# Mutating an antibody Fv against a Leptospira WGR domain protein

The starting design is an antibody Fv whose heavy and light chains both rest on the strands of its target, a WGR domain protein from Leptospira (possibly just one domain of it). All structures and binding outcomes here come from computer prediction, and none has been measured.

Target sequence: MKHYLTFQDDKSDKFWQIEVSENSFTVTYGKTGTSGQTQIKTFDDKEICLKEAKKLISEKLKKVM

Starting design: VH: EVKLVESGGGLVKPGGSLKLSCAASGFALRRSLVSWVRQTADKRLEWVASIHVKGITYYSGSVKGRFTISRDIARNILYLQMSSLRSEDTAMYYCARTVYRYDALYYWGQGTLVTVSA VL: DVVVTQTPLSLPVSLGDQASISCRSSQSLVDWNGTQNLEWYLQKPGQSPKLLIYKASNRASGVPDRFSGSGSGTDFTLKISRVEAEDLGVYYCFQTLNVYQTFGGGTKLEIK

This is the structural model for those sequences.
Amino acid sequence: MKHYLTFQDDKSDKFWQIEVSENSFTVTYGKTGTSGQTQIKTFDDKEICLKEAKKLISEKLKKVM
Amino acid sequence: EVKLVESGGGLVKPGGSLKLSCAASGFALRRSLVSWVRQTADKRLEWVASIHVKGITYYSGSVKGRFTISRDIARNILYLQMSSLRSEDTAMYYCARTVYRYDALYYWGQGTLVTVSA
Amino acid sequence: DVVVTQTPLSLPVSLGDQASISCRSSQSLVDWNGTQNLEWYLQKPGQSPKLLIYKASNRASGVPDRFSGSGSGTDFTLKISRVEAEDLGVYYCFQTLNVYQTFGGGTKLEIK
Repeated sequence: MKHYLTFQDDKSDKFWQIEVSENSFTVTYGKTGTSGQTQIKTFDDKEICLKEAKKLISEKLKKVM
Repeated sequence: EVKLVESGGGLVKPGGSLKLSCAASGFALRRSLVSWVRQTADKRLEWVASIHVKGITYYSGSVKGRFTISRDIARNILYLQMSSLRSEDTAMYYCARTVYRYDALYYWGQGTLVTVSA
Repeated sequence: DVVVTQTPLSLPVSLGDQASISCRSSQSLVDWNGTQNLEWYLQKPGQSPKLLIYKASNRASGVPDRFSGSGSGTDFTLKISRVEAEDLGVYYCFQTLNVYQTFGGGTKLEIK
């Protein structure tokens, strides 16, 4: 599962990406057009990981709007 | 019940190679984020390398290109292959496991000493 | 590279005193999710490091409530309200903003 979002305001153009794999997800974020910063979060099981990723995606989609 | 035991340290000449092992028990390396951290004689700590669930690896700039972190999933052993060793690589090498609850290095081994000397 | 700097390097105290250790980062440690990516570790003599504080202000299990972490962005503090003999050792801050991680130089807490 992979989602890529961009955020623009009067001062910045930023991206946020999440990719879920098994019990881990990778977030990459930063200024659009750059490689950004990378974080990886590891969970005890796949169900927790997916639940947290979906929650974060939902929160990020609200912020875009 | 979680246990990490490092081994394979020793004396090696500059330019030499050494492979460290970390035997893990009480958890599966396949689903874990595990790291090597080293401590020099002046007590400074340095993160060395991490291997993530899908085998994605990251290295500190000081060791990148010379060290390789790897794991044997079946035997539940974490490795650090060190090559082109330098005197500044002399340190106590720890393996450590990140725990989901804290997202931090919660479990640590006792360390294995690597000495790089002519 | 994210650099974290600890002060002081040595902190002599009397038992029962309050102790305060500073950790300052070259960059903000706040991530996209608002998390403060700073941890504190204690290494007692002859032992491996032990997690005290995660996400700047949360105590790990079994850590006494006399330990508290605070701060945000680039400026973080570890406080010990009443130092006990078991608290002696070297304290490290550790930044985990991204996949490349950095320890502070350490602060030795010792009896004066």

Binder residues carry H: (heavy) or L: (light), and target residues have no prefix. Numbering is sequential along each chain, not by an antibody scheme.

On the light chain, L:Trp32 lies against Trp16, Val27 and Tyr29 of the strands and Leu56 and Lys60 of a helix, while L:Leu97 through L:Val99 hydrogen-bond along Gln37 to Gln39. H:His52, H:Tyr58 and L:Val99 gather around Ile40. H:Arg30 and H:Asp103 form salt bridges with Glu22 and Lys41.

Each trial is compared with the parent sequence, the best design up to that point.

## Trial 1: H:Tyr58→Leu

Should H:Tyr58→Leu be avoided?

Result: Yes, predicted binding drops sharply. The CDR-H2 tyrosine rests against Ile40, and with leucine the Fv has no reliable placement on the target. Leucine is also hydrophobic, so the likely problem is losing the ring's reach and flat face.

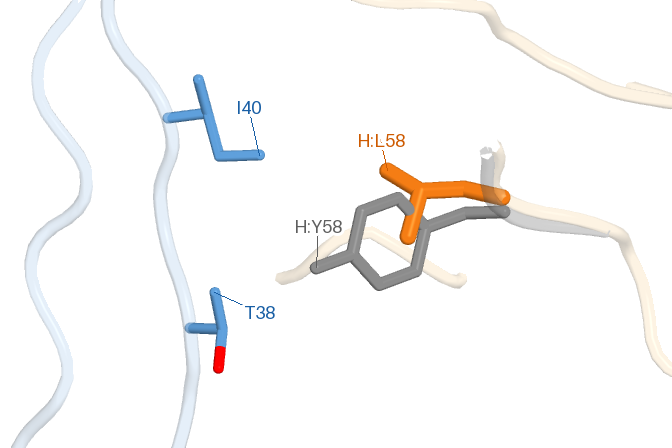
H:Tyr58→Leu laid onto the parent's pose near Thr38 and Ile40, with the old side chain gray, the new one orange and target residues blue. In every panel, a dashed line is a polar contact in that particular model; the discussion ignores those that don't recur across predictions.

## Trial 2: H:Leu33→Asn

Does H:Leu33→Asn sacrifice binding strength?

Result: No, predicted strength improves. Both side chains at this CDR-H1 position only graze Thr42, so the contacts do not explain the gain. A polar residue may be more comfortable beside the threonine hydroxyl. The variant becomes the parent sequence.

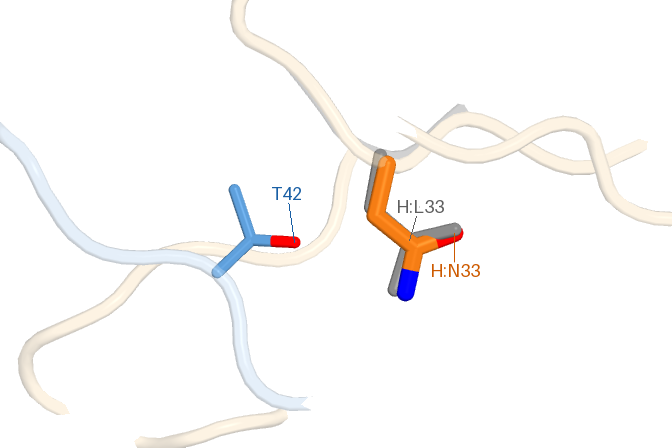
H:Leu33→Asn beside Thr42.

## Trial 3: H:Asn33→His, H:His52→Tyr and H:Leu105→Arg

Is this triple variant expected to keep, gain or lose binding?

Result: It is likely to gain binding. H:His33 brushes Thr42 as asparagine did, and H:Tyr52 takes over the contact with Ile40, where its larger ring may cover the branched side chain better. Position H:105 in CDR-H3 has no lasting target contact before or after. This trial alone cannot apportion the credit, and all three mutations are carried forward.

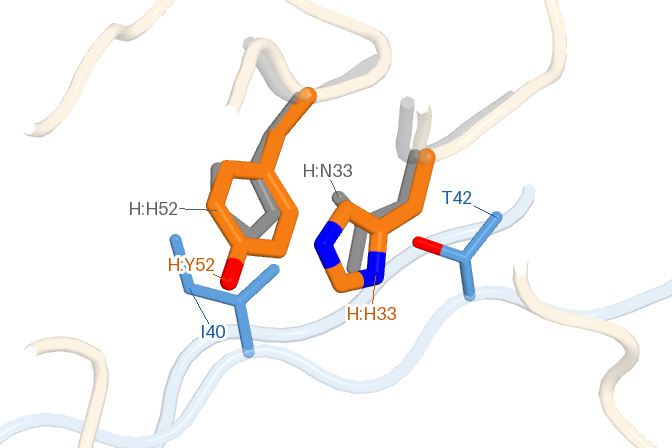
H:His52→Tyr and H:Asn33→His with Ile40 and Thr42.

## Trial 4: H:Val53→Leu, H:Tyr100→Leu and L:Asp31→Gln

Should this combination be avoided?

Result: Yes, predicted binding falls steeply, and no dependable pose emerges. In the parent sequence, H:Val53 sits against Ser24 and Thr42, H:Tyr100 against Phe43 and Ile48, and L:Asp31 hydrogen-bonds to Gln39. Added bulk at H:53, the lost ring at H:100 or the longer, uncharged side chain at L:31 could each be responsible.

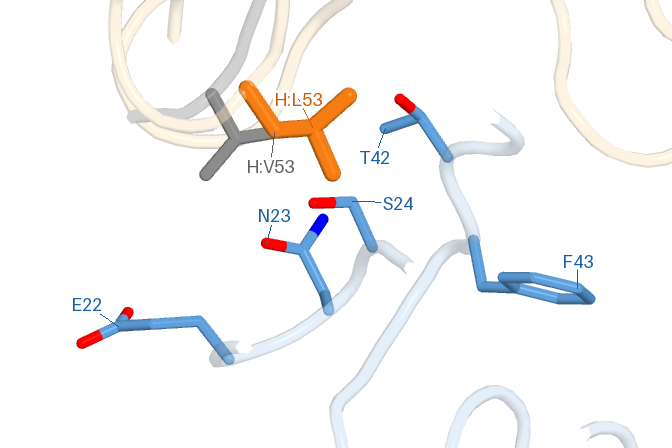
H:Val53→Leu laid onto the parent's pose, with Glu22, Asn23, Ser24, Thr42 and Phe43.

## Trial 5: H:Asp103→Tyr and L:Asn37→Ser

Does this pair sacrifice binding strength?

Result: No, modelled strength improves. By now H:Asp103 only skims Lys41, and tyrosine there makes no consistent contact. L:Asn37 in CDR-L1 lightly touches Gln39 and Lys41, while serine touches only Gln39.

The new interactions appear elsewhere: H:Arg101 forms a salt bridge with Asp44 and L:Asn33 hydrogen-bonds to Lys63, although L:Asp31 loses its packing against Gln39. This suggests that the loops settle differently, but neither mutation can be singled out. Both enter the parent sequence.

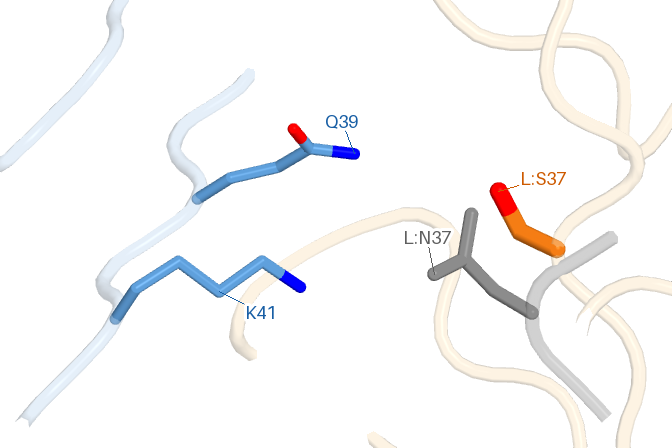
L:Asn37→Ser near Gln39 and Lys41.

## Trial 6: L:Leu97→Tyr

Would the L:Leu97→Tyr variant keep, gain or lose binding?

Result: It is predicted to lose a great deal. The CDR-L3 leucine leans on Gln37 and makes a backbone hydrogen bond to Gln39. Tyrosine retains both and adds a hydrogen bond to Tyr29, so the contacts leave the loss unexplained. An extra bond does not guarantee a better design, and leucine stays.

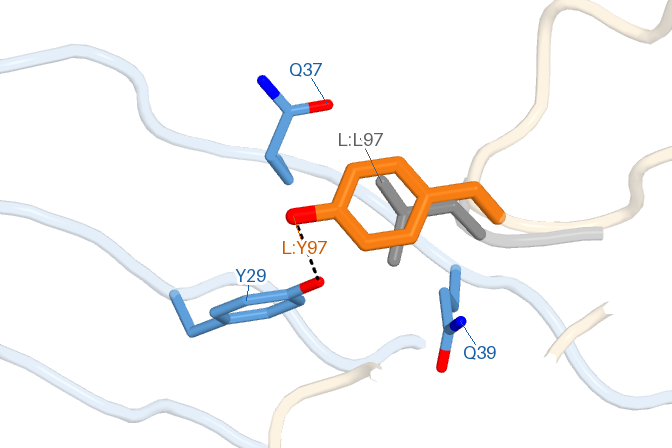
L:Leu97→Tyr with Tyr29, Gln37 and Gln39.

## Trial 7: H:Arg31→Asn

Should H:Arg31→Asn be avoided?

Result: Yes, predicted binding drops. Asparagine keeps this CDR-H1 residue's backbone hydrogen bond to Asn23 but lacks arginine's packing against it. The salt bridge from H:Arg101 to Asp44 also disappears, and that indirect change may be the more costly one. The mutation is not kept.

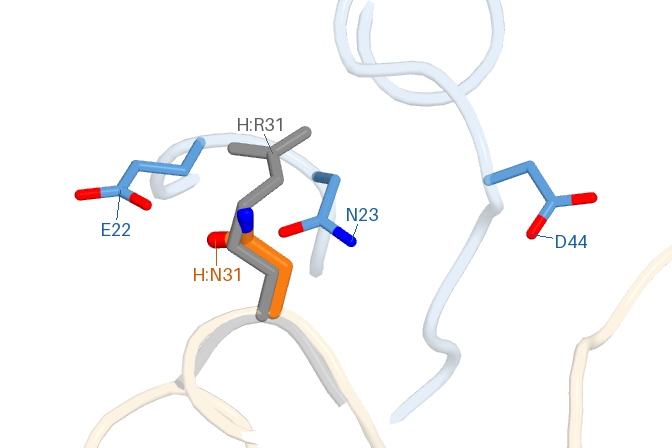
H:Arg31→Asn near Glu22, Asn23 and Asp44.

## Trial 8: H:Arg31→Glu, H:Tyr58→Arg and L:Leu97→Lys

Do these three mutations sacrifice binding strength?

Result: Yes, much of the predicted strength is lost, and the complex cannot be modelled with confidence. The original residues contact Asn23, Ile40 and Gln37, respectively. Glutamate brings negative charge toward acidic Glu22 and Asp44, while arginine and lysine put charges where uncharged side chains packed. Any of these could contribute.

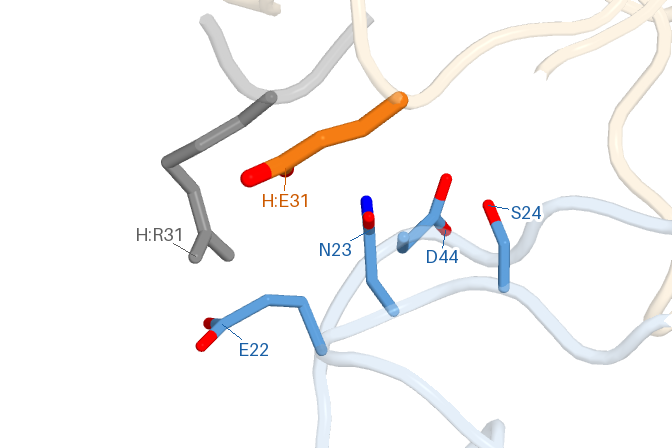
H:Arg31→Glu with Glu22, Asn23, Ser24 and Asp44.

## Trial 9: H:Val99→Asp

Is H:Val99→Asp expected to keep, gain or lose binding?

Result: It is likely to lose binding by a wide margin. This CDR-H3 valine nestles against Phe43 and Asp44, whereas aspartate holds no stable contact. A carboxylate probably suits neither the hydrophobic ring nor the neighboring negative charge.

The effects spread. H:Tyr100 loses its packing on Lys41 and its backbone hydrogen bond with Thr42, and H:His33 leaves Thr42. New contacts from H:Val53 to Asn23 and Thr42, and from H:Tyr103 to Lys41, evidently do not compensate. Valine stays.

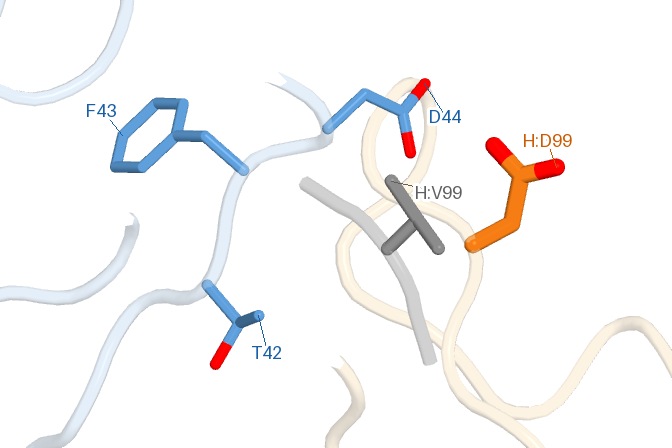
H:Val99→Asp beside Thr42, Phe43 and Asp44.

## Trial 10: H:Ile56→Val

Should H:Ile56→Val be avoided?

Result: Not necessarily; it is predicted to be roughly neutral. Either residue at this CDR-H2 position only just reaches Ile40, so the extra carbon of isoleucine seems to matter little. With no clear gain, the parent sequence is unchanged.

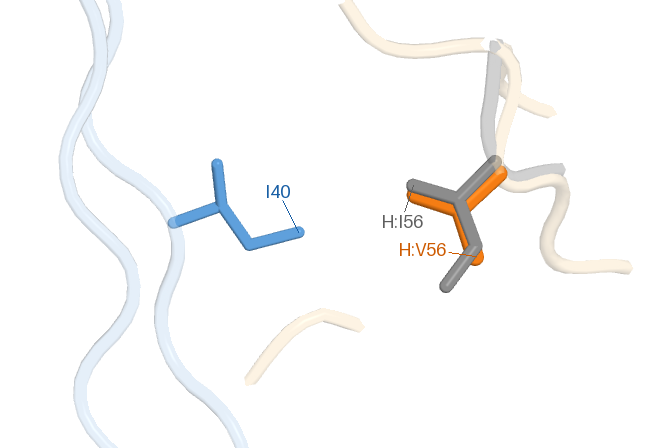
H:Ile56→Val next to Ile40.

## Trial 11: H:Tyr52→Leu, H:Val99→Leu and L:Asn33→Leu

Do three new leucines sacrifice binding strength?

Result: Yes, computed strength falls greatly, leaving no trustworthy pose. The mutations remove a ring from Ile40, enlarge the side chain against Phe43 and Asp44, and take away the amide of L:Asn33, which bonds to Lys63 through both side chain and backbone. Leucine's side chain cannot hydrogen-bond, but the individual costs remain unknown.

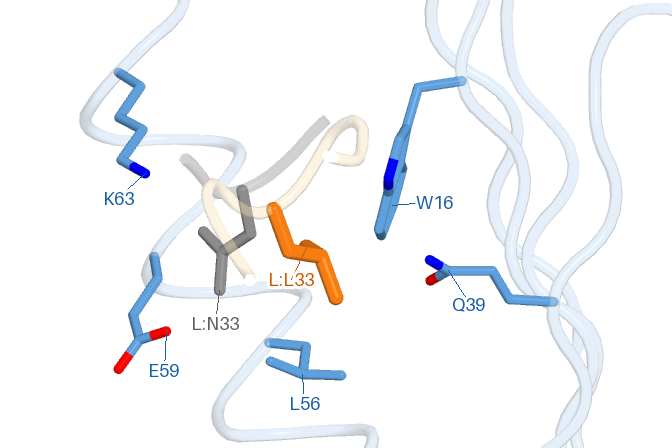
L:Asn33→Leu laid onto the parent's pose, with Trp16, Gln39, Leu56, Glu59 and Lys63.

## Trial 12: H:Arg31→Thr

Would the H:Arg31→Thr variant keep, gain or lose binding?

Result: It is likely to keep about the same binding. Like asparagine, threonine preserves the backbone hydrogen bond to Asn23 and gives up the packing. This time, however, the H:Arg101 salt bridge to Asp44 survives. That suggests the bridge matters more than arginine's own charge or packing at H:31. The parent sequence retains arginine.

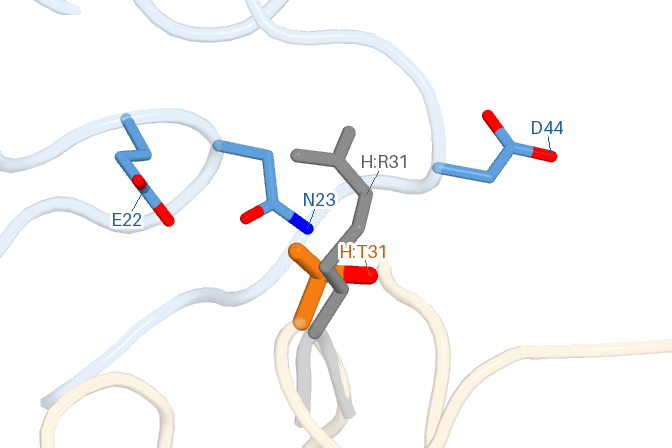
H:Arg31→Thr near Glu22, Asn23 and Asp44.

## Trial 13: H:Tyr58→Leu, H:Tyr100→Ser and L:Leu97→Thr

Should this set of mutations be avoided?

Result: Yes, predicted binding drops heavily, with no convincing placement of the Fv. All three shrink a packing side chain: H:Tyr58 on Ile40, H:Tyr100 on Lys41 and Phe43, and L:Leu97 on Gln37. H:Tyr58→Leu is damaging by itself in trial 1, so this outcome says little about the other two.

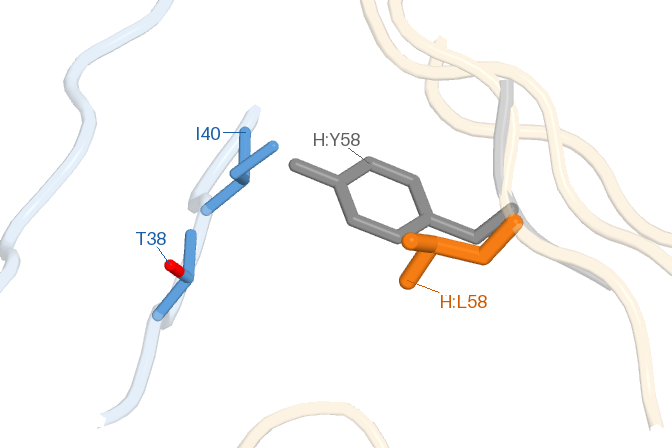
H:Tyr58→Leu laid onto the parent's pose, with Thr38 and Ile40.

## Trial 14: H:Tyr52→His

Does restoring the starting residue at H:52 sacrifice binding strength?

Result: Yes, the predicted loss is large. Histidine still lies against Ile40, but H:Arg31 stops packing on Asn23 and the H:Arg101 bridge to Asp44 breaks. The larger tyrosine ring may help seat the whole heavy chain. This reversal isolates one mutation from trial 3 and shows its value in the current parent sequence, which keeps tyrosine.

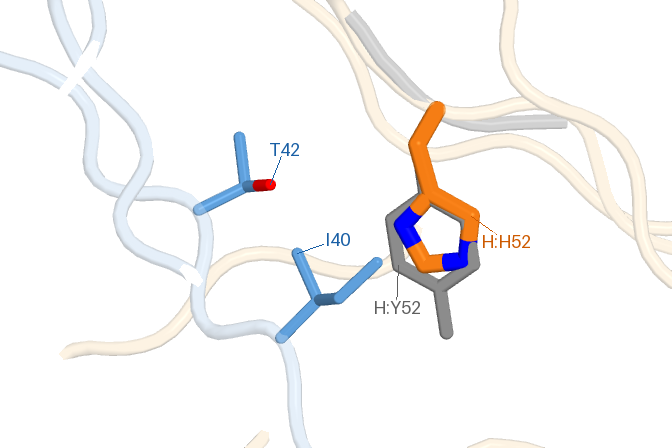
H:Tyr52→His with Ile40 and Thr42.

## Trial 15: H:Arg31→Ser, H:Tyr58→Asp and L:Leu97→Ile

Is this variant expected to keep, gain or lose binding?

Result: It is likely to lose binding badly, and its pose is uncertain. Serine shortens the side chain at Asn23, isoleucine changes the branching against Gln37, and aspartate replaces a ring on hydrophobic Ile40 with a charge. Given trial 1, the lost tyrosine is a reasonable suspect, though it is not isolated here.

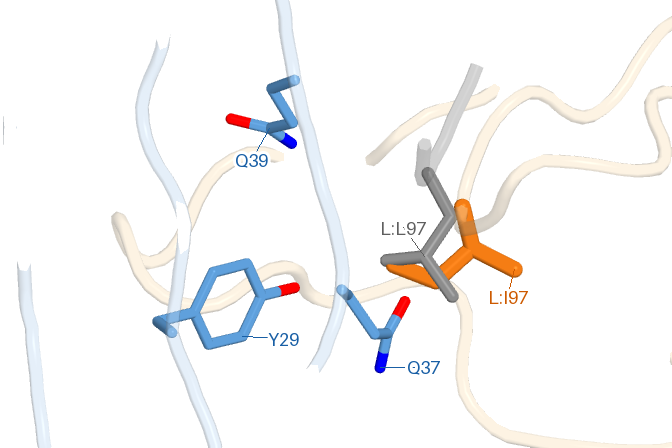
L:Leu97→Ile laid onto the parent's pose, with Tyr29, Gln37 and Gln39.

## The best design

The best design comes from trial 5. It differs from the start by H:Leu33→His, H:His52→Tyr, H:Asp103→Tyr, H:Leu105→Arg and L:Asn37→Ser. It is predicted to bind far better than the starting design, and its interface is modelled with confidence.

Final sequence: VH: EVKLVESGGGLVKPGGSLKLSCAASGFALRRSHVSWVRQTADKRLEWVASIYVKGITYYSGSVKGRFTISRDIARNILYLQMSSLRSEDTAMYYCARTVYRYYARYYWGQGTLVTVSA VL: DVVVTQTPLSLPVSLGDQASISCRSSQSLVDWNGTQSLEWYLQKPGQSPKLLIYKASNRASGVPDRFSGSGSGTDFTLKISRVEAEDLGVYYCFQTLNVYQTFGGGTKLEIK

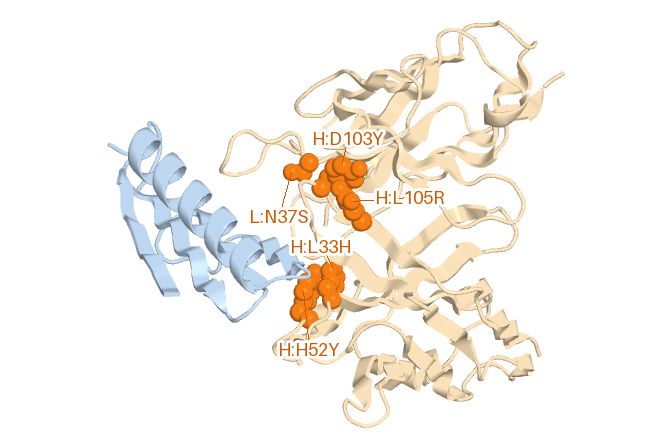
The whole final complex, with the target pale blue, the binder pale orange and the side chains that differ from the start as orange spheres.

## What this target wants from a binder

The predictions favor tyrosines at H:52 and H:58 around Ile40, and a small hydrophobic valine at H:99 against Phe43 and Asp44. They also prefer leucine to tyrosine at L:97, beside Gln37. Single mutations support each of these choices. At H:33, near Thr42, polar asparagine beats leucine, and the best design carries histidine.

Other contacts look worth preserving, though they are not tested singly. L:Trp32 supplies a large ring between the strands and helix. H:Tyr100 covers Lys41 and Phe43, and backbone hydrogen bonds from H:Tyr100, L:Leu97 and L:Val99 follow the strand from Thr38 to Thr42. Positive side chains at H:30, H:54 and H:101 meet Glu22, Glu19 and Asp44, while polar ones at L:31, L:33 and L:98 bond to Gln39, Lys63 and Gln37.

The predictions tolerate valine at H:56 and threonine at H:31. They argue against shrinking the rings on Ile40, placing an acid at H:99, putting tyrosine at L:97 or asparagine at H:31, and changes that come with losing the salt bridge to Asp44.